Designing a minibinder for a calponin-homology domain

The target, a calponin-homology (CH) domain-containing protein from Rhabditida: MAARTNMFKQMDRVNSSTSPRLMNPNSIKDALLRWVQSRIQGYPNVNVTNFSSSWADGMAFCALIHRFAPDAFDFNKLDAKNRRQNFELAFRVAEEHGICPLLEVDDMILMGDRPDWKCVFTYVQCFYKQFRDHP

The starting binder, 76 residues long: QKKEKFSAFYVYVRKKASPGGKYDLAVIFYSPYKIRAFLIGKNKSIEYRAKTLEEVKEFLKKQGIEAEFVELPDEE

Co-folded model of the target and the binder:
Amino acid sequence: MAARTNMFKQMDRVNSSTSPRLMNPNSIKDALLRWVQSRIQGYPNVNVTNFSSSWADGMAFCALIHRFAPDAFDFNKLDAKNRRQNFELAFRVAEEHGICPLLEVDDMILMGDRPDWKCVFTYVQCFYKQFRDHP
Amino acid sequence: QKKEKFSAFYVYVRKKASPGGKYDLAVIFYSPYKIRAFLIGKNKSIEYRAKTLEEVKEFLKKQGIEAEFVELPDEE
Repeated sequence: MAARTNMFKQMDRVNSSTSPRLMNPNSIKDALLRWVQSRIQGYPNVNVTNFSSSWADGMAFCALIHRFAPDAFDFNKLDAKNRRQNFELAFRVAEEHGICPLLEVDDMILMGDRPDWKCVFTYVQCFYKQFRDHP
Repeated sequence: QKKEKFSAFYVYVRKKASPGGKYDLAVIFYSPYKIRAFLIGKNKSIEYRAKTLEEVKEFLKKQGIEAEFVELPDEE
């Protein structure tokens, strides 16, 4: 692997330049996963362990954007069964907050229970880019 | 590369090849229905929709972007 994309260089800055894990291809993915987990700590019934099935019902996207835009909607009124509605809400609010709309709702629905991890990972990096300096 | 699968890969954009350094990253999503290319900069992004990868390559060339296509692995 060519080692350093532009977005991965930005993440290296957040995770400390001296960490041995940031030199491995998988360490960038692990760092983003840890960032997500830290930011959505406390959101009920949301357990992110990967960039595929954990995102299939849209609740993780809702939790992530709500963490940075808590007045945009009431997270506690959401239902994991309402996948399309969850994606529509999360992606709309994310775009309103400057996040490039890389994923479309129809694509997530079509991908089903195991969405392509590369698509999810790439889109979540845009959340990191936008909110990396947020408390 | 198969058009039948969802896939994404980064296009590393060299700063010298991007006019004025406006864009840091180009991302291409493949899906069964479309190919979408994004130029992602510091403060803005541009989406280009295409039917083929060759159309995306021509778009990047017209934007003055010299790109290396780096594909992420299929397995997480």

The binder's strands and loops lie across the target's hydrophobic Cys100–Leu103 loop, its acidic Glu104 and Asp107, and the helix running from Trp117 through Gln125. All structures and outcomes here are computed predictions, untested by experiment. Each trial mutates the running best, initially the starting binder.

1. Binder strand residues Phe29 and Phe38 both touch target Leu102, with Phe29 also reaching Leu103, Cys119 and Thr122, and Phe38 reaching Cys100 and Pro101. Do arginine in place of Phe29 and valine in place of Phe38 weaken predicted binding? No, it is about the same, and the starting binder stays. In a shifted pose, Arg29 hydrogen-bonds to the target's Leu102 backbone and pairs with Asp107, perhaps offsetting lost packing.

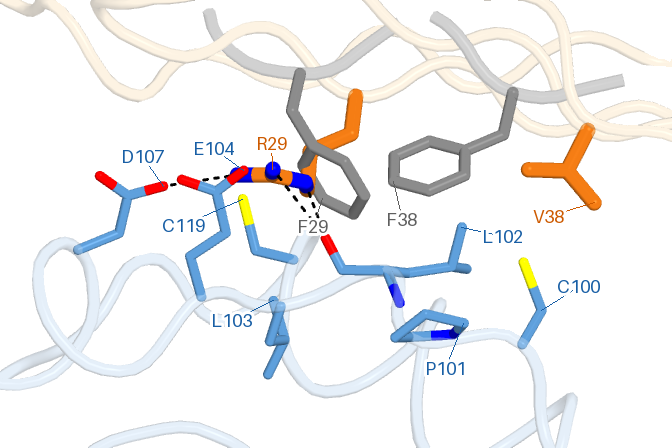
Arg29 and Val38 near target Leu102 and Asp107, with old side chains gray, new ones orange and target residues blue. Throughout, dashed lines are the polar contacts of just the one model drawn; the discussion ignores those that don't recur across predictions.

2. Binder Tyr10 hydrogen-bonds to target Gln125, and Phe38 covers the hydrophobic loop. Is a variant with phenylalanine in place of Tyr10 and glutamate in place of Phe38 an improvement? No, it is a predicted step backward, with no reliable pose. Losing a hydroxyl or putting charge against a greasy surface could be responsible.

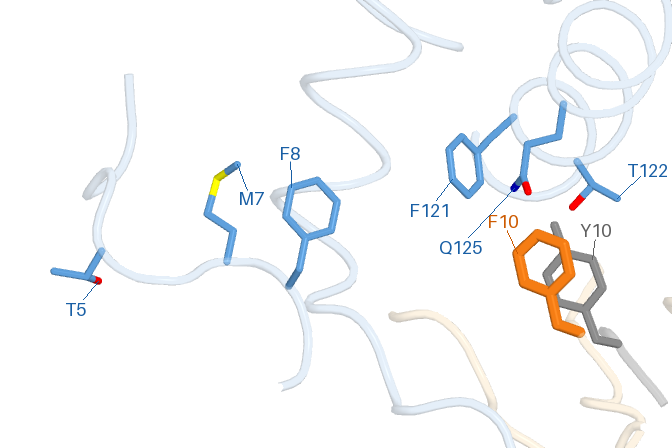
Phenylalanine in place of Tyr10, near target Thr122 and Gln125.

3. Binder loop residue Phe6 touches target Asp107, Leu110, Met111 and Asp116, while strand residue Leu72 touches Trp117, Lys118 and Phe121. Are arginine in place of Phe6 and tryptophan in place of Leu72 a help, a hindrance or neither? A predicted hindrance. The binder cannot be placed confidently; arginine may suit the nonpolar contacts poorly, or tryptophan may be too bulky.

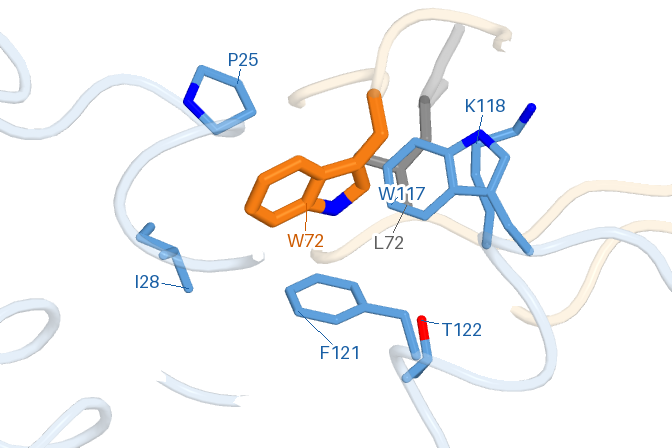
Tryptophan in place of Leu72, near target Trp117 and Phe121.

4. Binder strand residue Val27 touches target Thr122, Phe38 meets Cys100–Leu102, and Leu72 meets Phe121. Do phenylalanine in place of both Val27 and Leu72, and leucine in place of Phe38, leave binding intact? No, they are predicted to impair it. The pose is uncertain, but since all three remain hydrophobic, shape may be the problem.

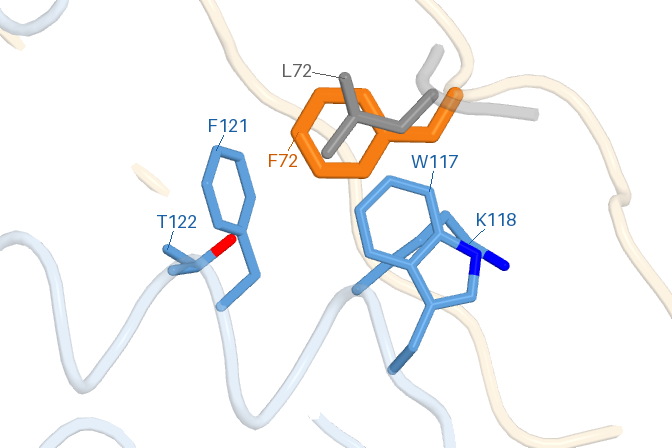
Phenylalanine in place of Leu72, overlaid on the earlier pose near target Trp117 and Phe121.

5. Binder Tyr12 and Lys42 have no lasting target contact, while Glu75, in the tail, makes a backbone hydrogen bond with target Trp117. Do phenylalanine in place of Tyr12, methionine in place of Lys42 and tyrosine in place of Glu75 weaken predicted binding? Yes. No dependable pose emerges to show why.

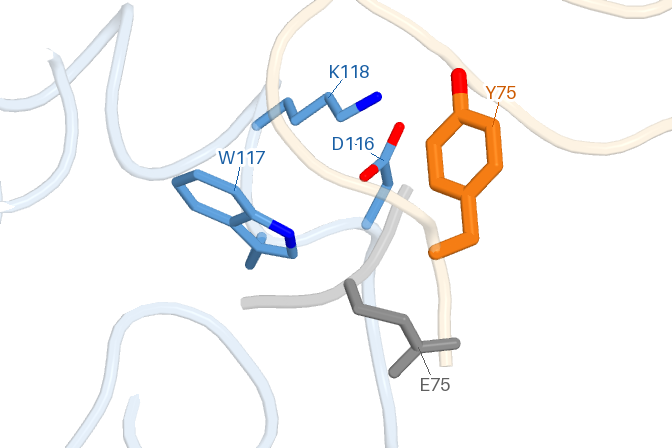
Tyrosine in place of Glu75, near target Trp117.

6. Binder loop residue Glu4 has no steady partner, and Ala8, on the first strand, touches target Lys118 and Cys119. Do leucine in place of Glu4 and valine in place of Ala8 improve on the running best? Yes, the predicted gain is large, and both carry forward. Leu4 packs against target Asp107, Leu110 and Met111, and Val8 against Lys118. Binder Phe6 leaves Leu110 and Met111 for Cys119 and gains backbone hydrogen bonds with Asp116 and Lys118. Leucine probably suits this partly greasy patch better than glutamate, though valine's share cannot be separated.

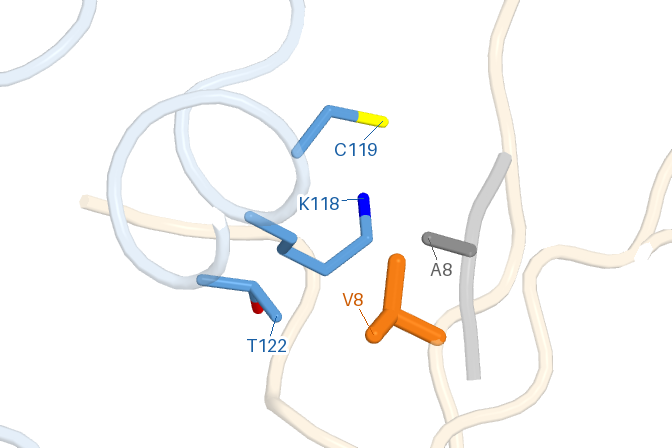
Valine in place of Ala8, near target Lys118 and Cys119.

7. Binder Phe38 now rests on target Cys100 and Leu102, and Leu72 on Lys118 and Phe121. What is the verdict on tyrosine in place of Phe38 and phenylalanine in place of Leu72? A major predicted hindrance, with no trustworthy pose. Every aromatic tried at binder position 72 has accompanied a loss, hinting at limited room, but none came alone.

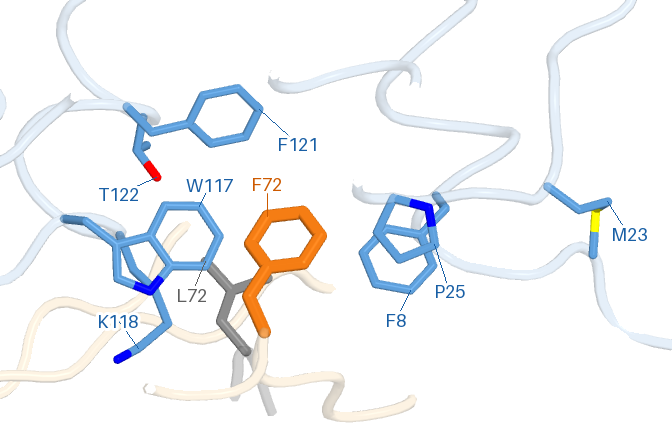
Phenylalanine in place of Leu72, near target Lys118 and Phe121.

8. Binder Tyr10 hydrogen-bonds to target Thr122 and Gln125, Phe38 touches Cys100 and Leu102, and tail residue Pro73 touches Pro25 and Trp117. Does binding survive methionine in place of Tyr10, tryptophan in place of Phe38 and glutamine in place of Pro73? No, it is predicted to suffer badly. The pose shifts, and although Trp38 still covers the loop, Met10 and Gln73 only graze the target. Their lost hydrogen bonds may contribute.

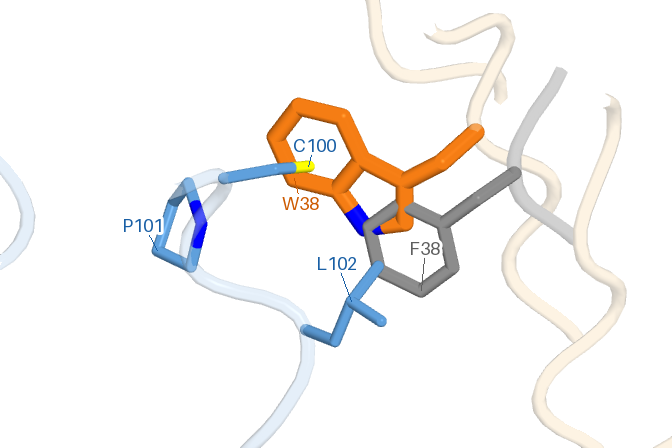
Tryptophan in place of Phe38, near target Cys100, Pro101 and Leu102.

9. Binder Leu4 covers target Asp107, Leu110 and Met111; Asp74 bonds with Trp117 and Lys118; Glu76 brushes Lys29 and Trp117. Do arginine in place of both Leu4 and Glu76, and glutamate in place of Asp74, weaken predicted binding? Yes, greatly. The binder shifts, and Glu74 keeps the salt bridge to Lys118, but neither arginine finds a steady partner. Losing Leu4's packing is a plausible cause.

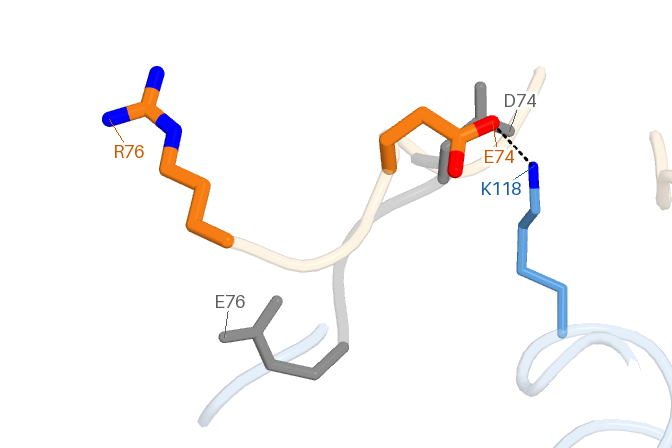
Glu74 and Arg76 with target Lys118 drawn and the old binder overlaid on the new pose.

10. Binder Phe38 packs against target Cys100 and Leu102, and strand residue Arg49 forms a salt bridge with Glu104. Are leucine in place of Phe38 and valine in place of Arg49 an improvement? No, a large predicted step backward, leaving the pose uncertain. Valine cannot pair with Glu104, which may matter.

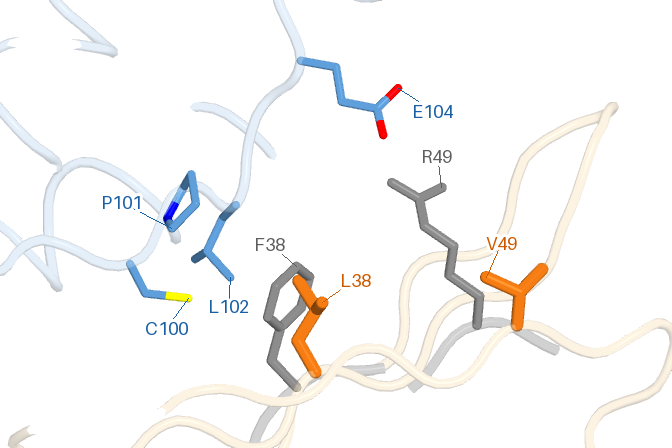
Leu38 and Val49 near target Leu102 and Glu104.

11. Binder strand residue Arg36 bonds with target Glu104 and the backbone of Pro101 and Leu102; Phe38 sits alongside, and Glu76 brushes Trp117. Do methionine in place of Arg36, isoleucine in place of Phe38 and threonine in place of Glu76 help or hinder? They hinder predicted binding severely, and no clear pose results. Methionine's lack of charge and hydrogen-bond donors is one likely reason.

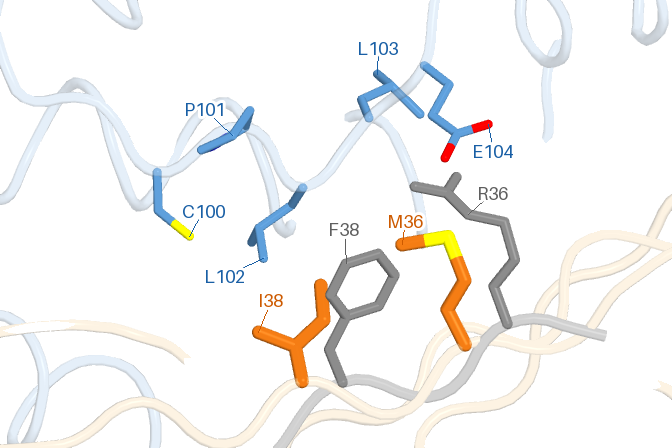
Met36 and Ile38 near target Pro101, Leu102 and Glu104.

12. Binder Leu4 touches target Asp107, Leu110 and Met111, while Phe6 touches Cys119 and makes backbone hydrogen bonds with Asp116 and Lys118. Do methionine in place of Leu4 and isoleucine in place of Phe6 leave binding intact? No, predicted binding falls sharply. Ile6 takes over Met111 from position 4 but loses the Asp116 bond, suggesting that this loop needs the right shapes as well as hydrophobicity.

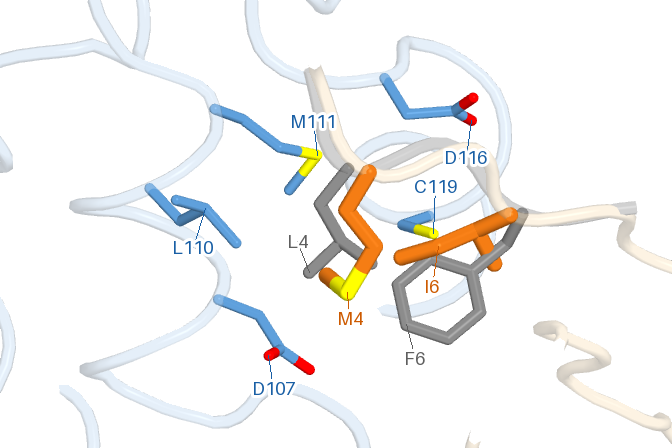
Met4 and Ile6 near target Leu110, Met111 and Asp116.

13. Binder Val8 touches target Lys118, Phe29 touches Leu102 and Thr122, and Glu75 hydrogen-bonds with Trp117. Do alanine in place of Val8, isoleucine in place of Phe29 and threonine in place of Glu75 weaken predicted binding? Yes, by a lot. Ala8 still reaches Lys118, but Ile29 and Thr75 make only faint contact, and binder Phe6 loses both backbone bonds. The smaller side chains may fill the interface less well.

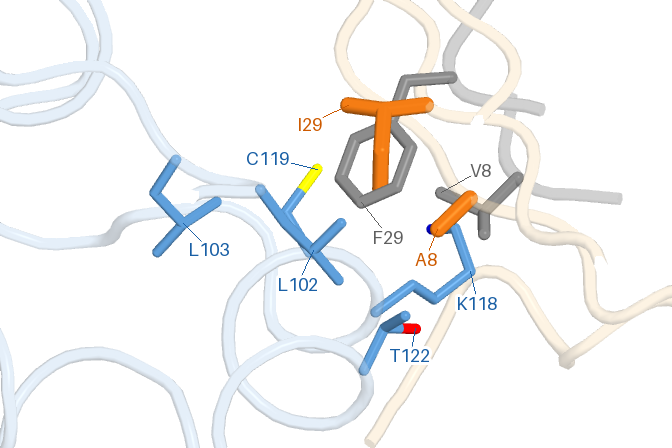
Ala8 and Ile29 near target Leu102, Lys118 and Thr122.

14. Binder Tyr33 now lacks steady contacts, strand residue Ser45 touches target Cys100, and Pro73 lies against Pro25 and Trp117. Do lysine in place of Tyr33, tyrosine in place of Ser45 and isoleucine in place of Pro73 improve on the running best? Yes, predicted binding improves, and all three carry forward. Lys33 stays free, while Tyr45 packs on target Cys100 and Pro101 and hydrogen-bonds to Glu95. In a shifted pose, Ile73 lies along target Leu22–Asn24, and binder Phe69, Glu71 and Ile73 pair backbones with the Arg21–Met23 strand, though Asp74 loses its salt bridge. Removing proline frees a backbone NH, which may permit this pairing.

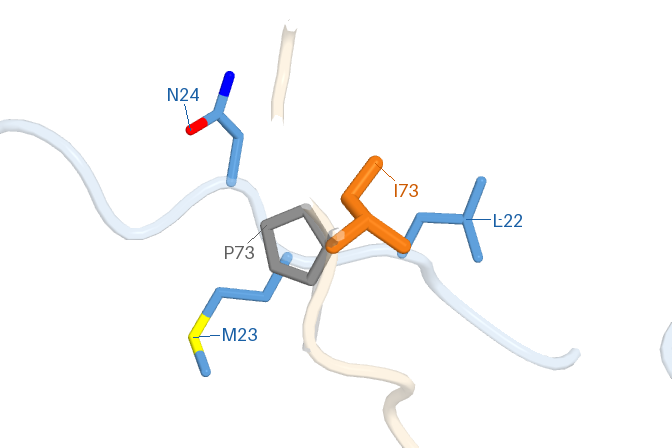
Isoleucine in place of Pro73 beside target Leu22, Met23 and Asn24, with the old binder overlaid on the new pose.

15. Binder strand residue Leu25 has no steady contact, Ile73 pairs with target Met23, and Glu75 hydrogen-bonds to Asn24 and Asn26. What is the verdict on methionine in place of Leu25, proline in place of Ile73 and lysine in place of Glu75? A serious predicted hindrance. The pose shifts and Met25 reaches target Asn15, Cys126 and Lys129, but Pro73 returns to Trp117, which Lys75 only skims. This fits proline interrupting the strand pairing, without proving it.

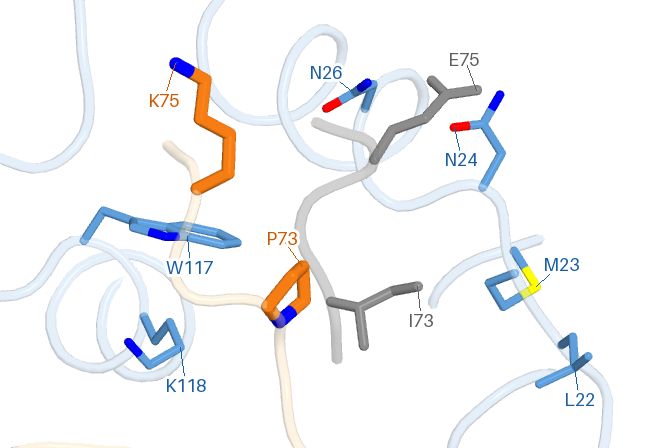
Pro73 and Lys75 with target Met23, Asn24, Asn26 and Trp117.

16. Binder Leu4 covers target Asp107, Leu110 and Met111, Lys5 grazes Asp116, and Phe6 bonds with Asp116 and Lys118. Is binding preserved with glutamine in place of Leu4, valine in place of Lys5 and isoleucine in place of Phe6? No, it is predicted to drop steeply. Gln4 leaves the patch, Val5 finds no partner, and Ile6 keeps only its packing on target Cys119. The loop seems to have lost its anchors.

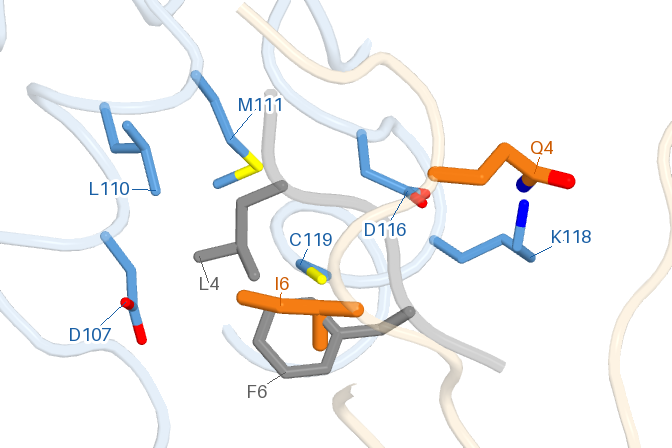
Gln4 and Ile6 with target Leu110, Met111 and Cys119.

17. Binder Phe29 touches target Leu102 and Cys119, and strand residue Glu71 pairs backbones with Arg21 and Met23. Do tyrosine in place of Phe29 and aspartate in place of Glu71 weaken predicted binding? Yes, markedly. Tyr29 keeps its packing and adds target Leu103, but the pose shifts and Asp71 loses contact. Aspartate's low preference for strands may undo the pairing.

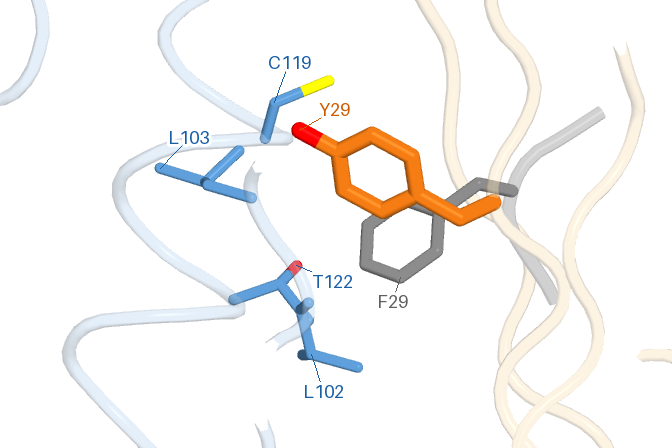
Tyrosine in place of Phe29, near target Leu102, Leu103 and Cys119.

18. Binder loop residues Gln1 and Tyr23 have no steady target contacts. Are asparagine in place of Gln1 and tryptophan in place of Tyr23 an improvement? No, a large predicted step backward. Neither new residue engages the target, yet binder Phe6 loses its backbone bonds. The contacts do not explain how, so similar losses in other trials deserve cautious reading.

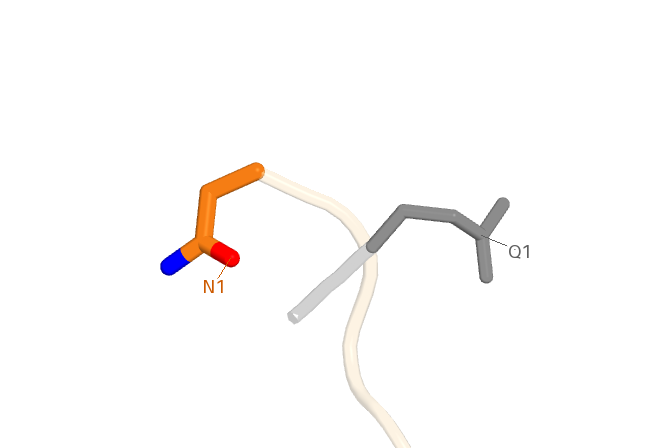
Asparagine in place of Gln1, with the old binder overlaid on the new pose and no target residue near enough to draw.

The best design comes from trial 14. It carries Leu4, Val8, Lys33, Tyr45 and Ile73, has a confidently modelled interface, and is predicted to bind far better than the starting binder.

Its sequence: QKKLKFSVFYVYVRKKASPGGKYDLAVIFYSPKKIRAFLIGKNKYIEYRAKTLEEVKEFLKKQGIEAEFVELIDEE

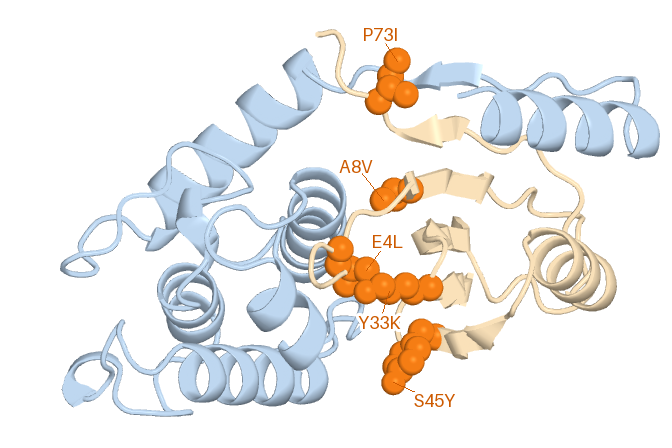
The final complex, with the target pale blue, the binder pale orange and side chains changed from the start as orange spheres.

Because mutations came in groups, advice on single positions is inference. The predictions favor binder Leu4 on the target's Leu110–Met111 patch, Phe6 against Cys119 with backbone bonds to Asp116 and Lys118, and compact hydrophobic residues at 8, 27 and 72 along that helix. They favor Tyr10's hydroxyl near target Thr122 and Gln125, and binder Phe29, Phe38 and Tyr45 over the Cys100–Leu102 loop, although Arg29 with Val38 is tolerated in the starting binder. Positive charges at binder positions 34, 36 and 49 complement target Glu104 and Asp107, while strand-friendly residues at 69, 71 and 73 pair with Arg21–Met23.

The predictions disfavor variants with a polar residue at binder position 4, isoleucine or arginine at 6, an uncharged residue at 36 or 49, aspartate at 71, an aromatic at 72 or proline restored at 73.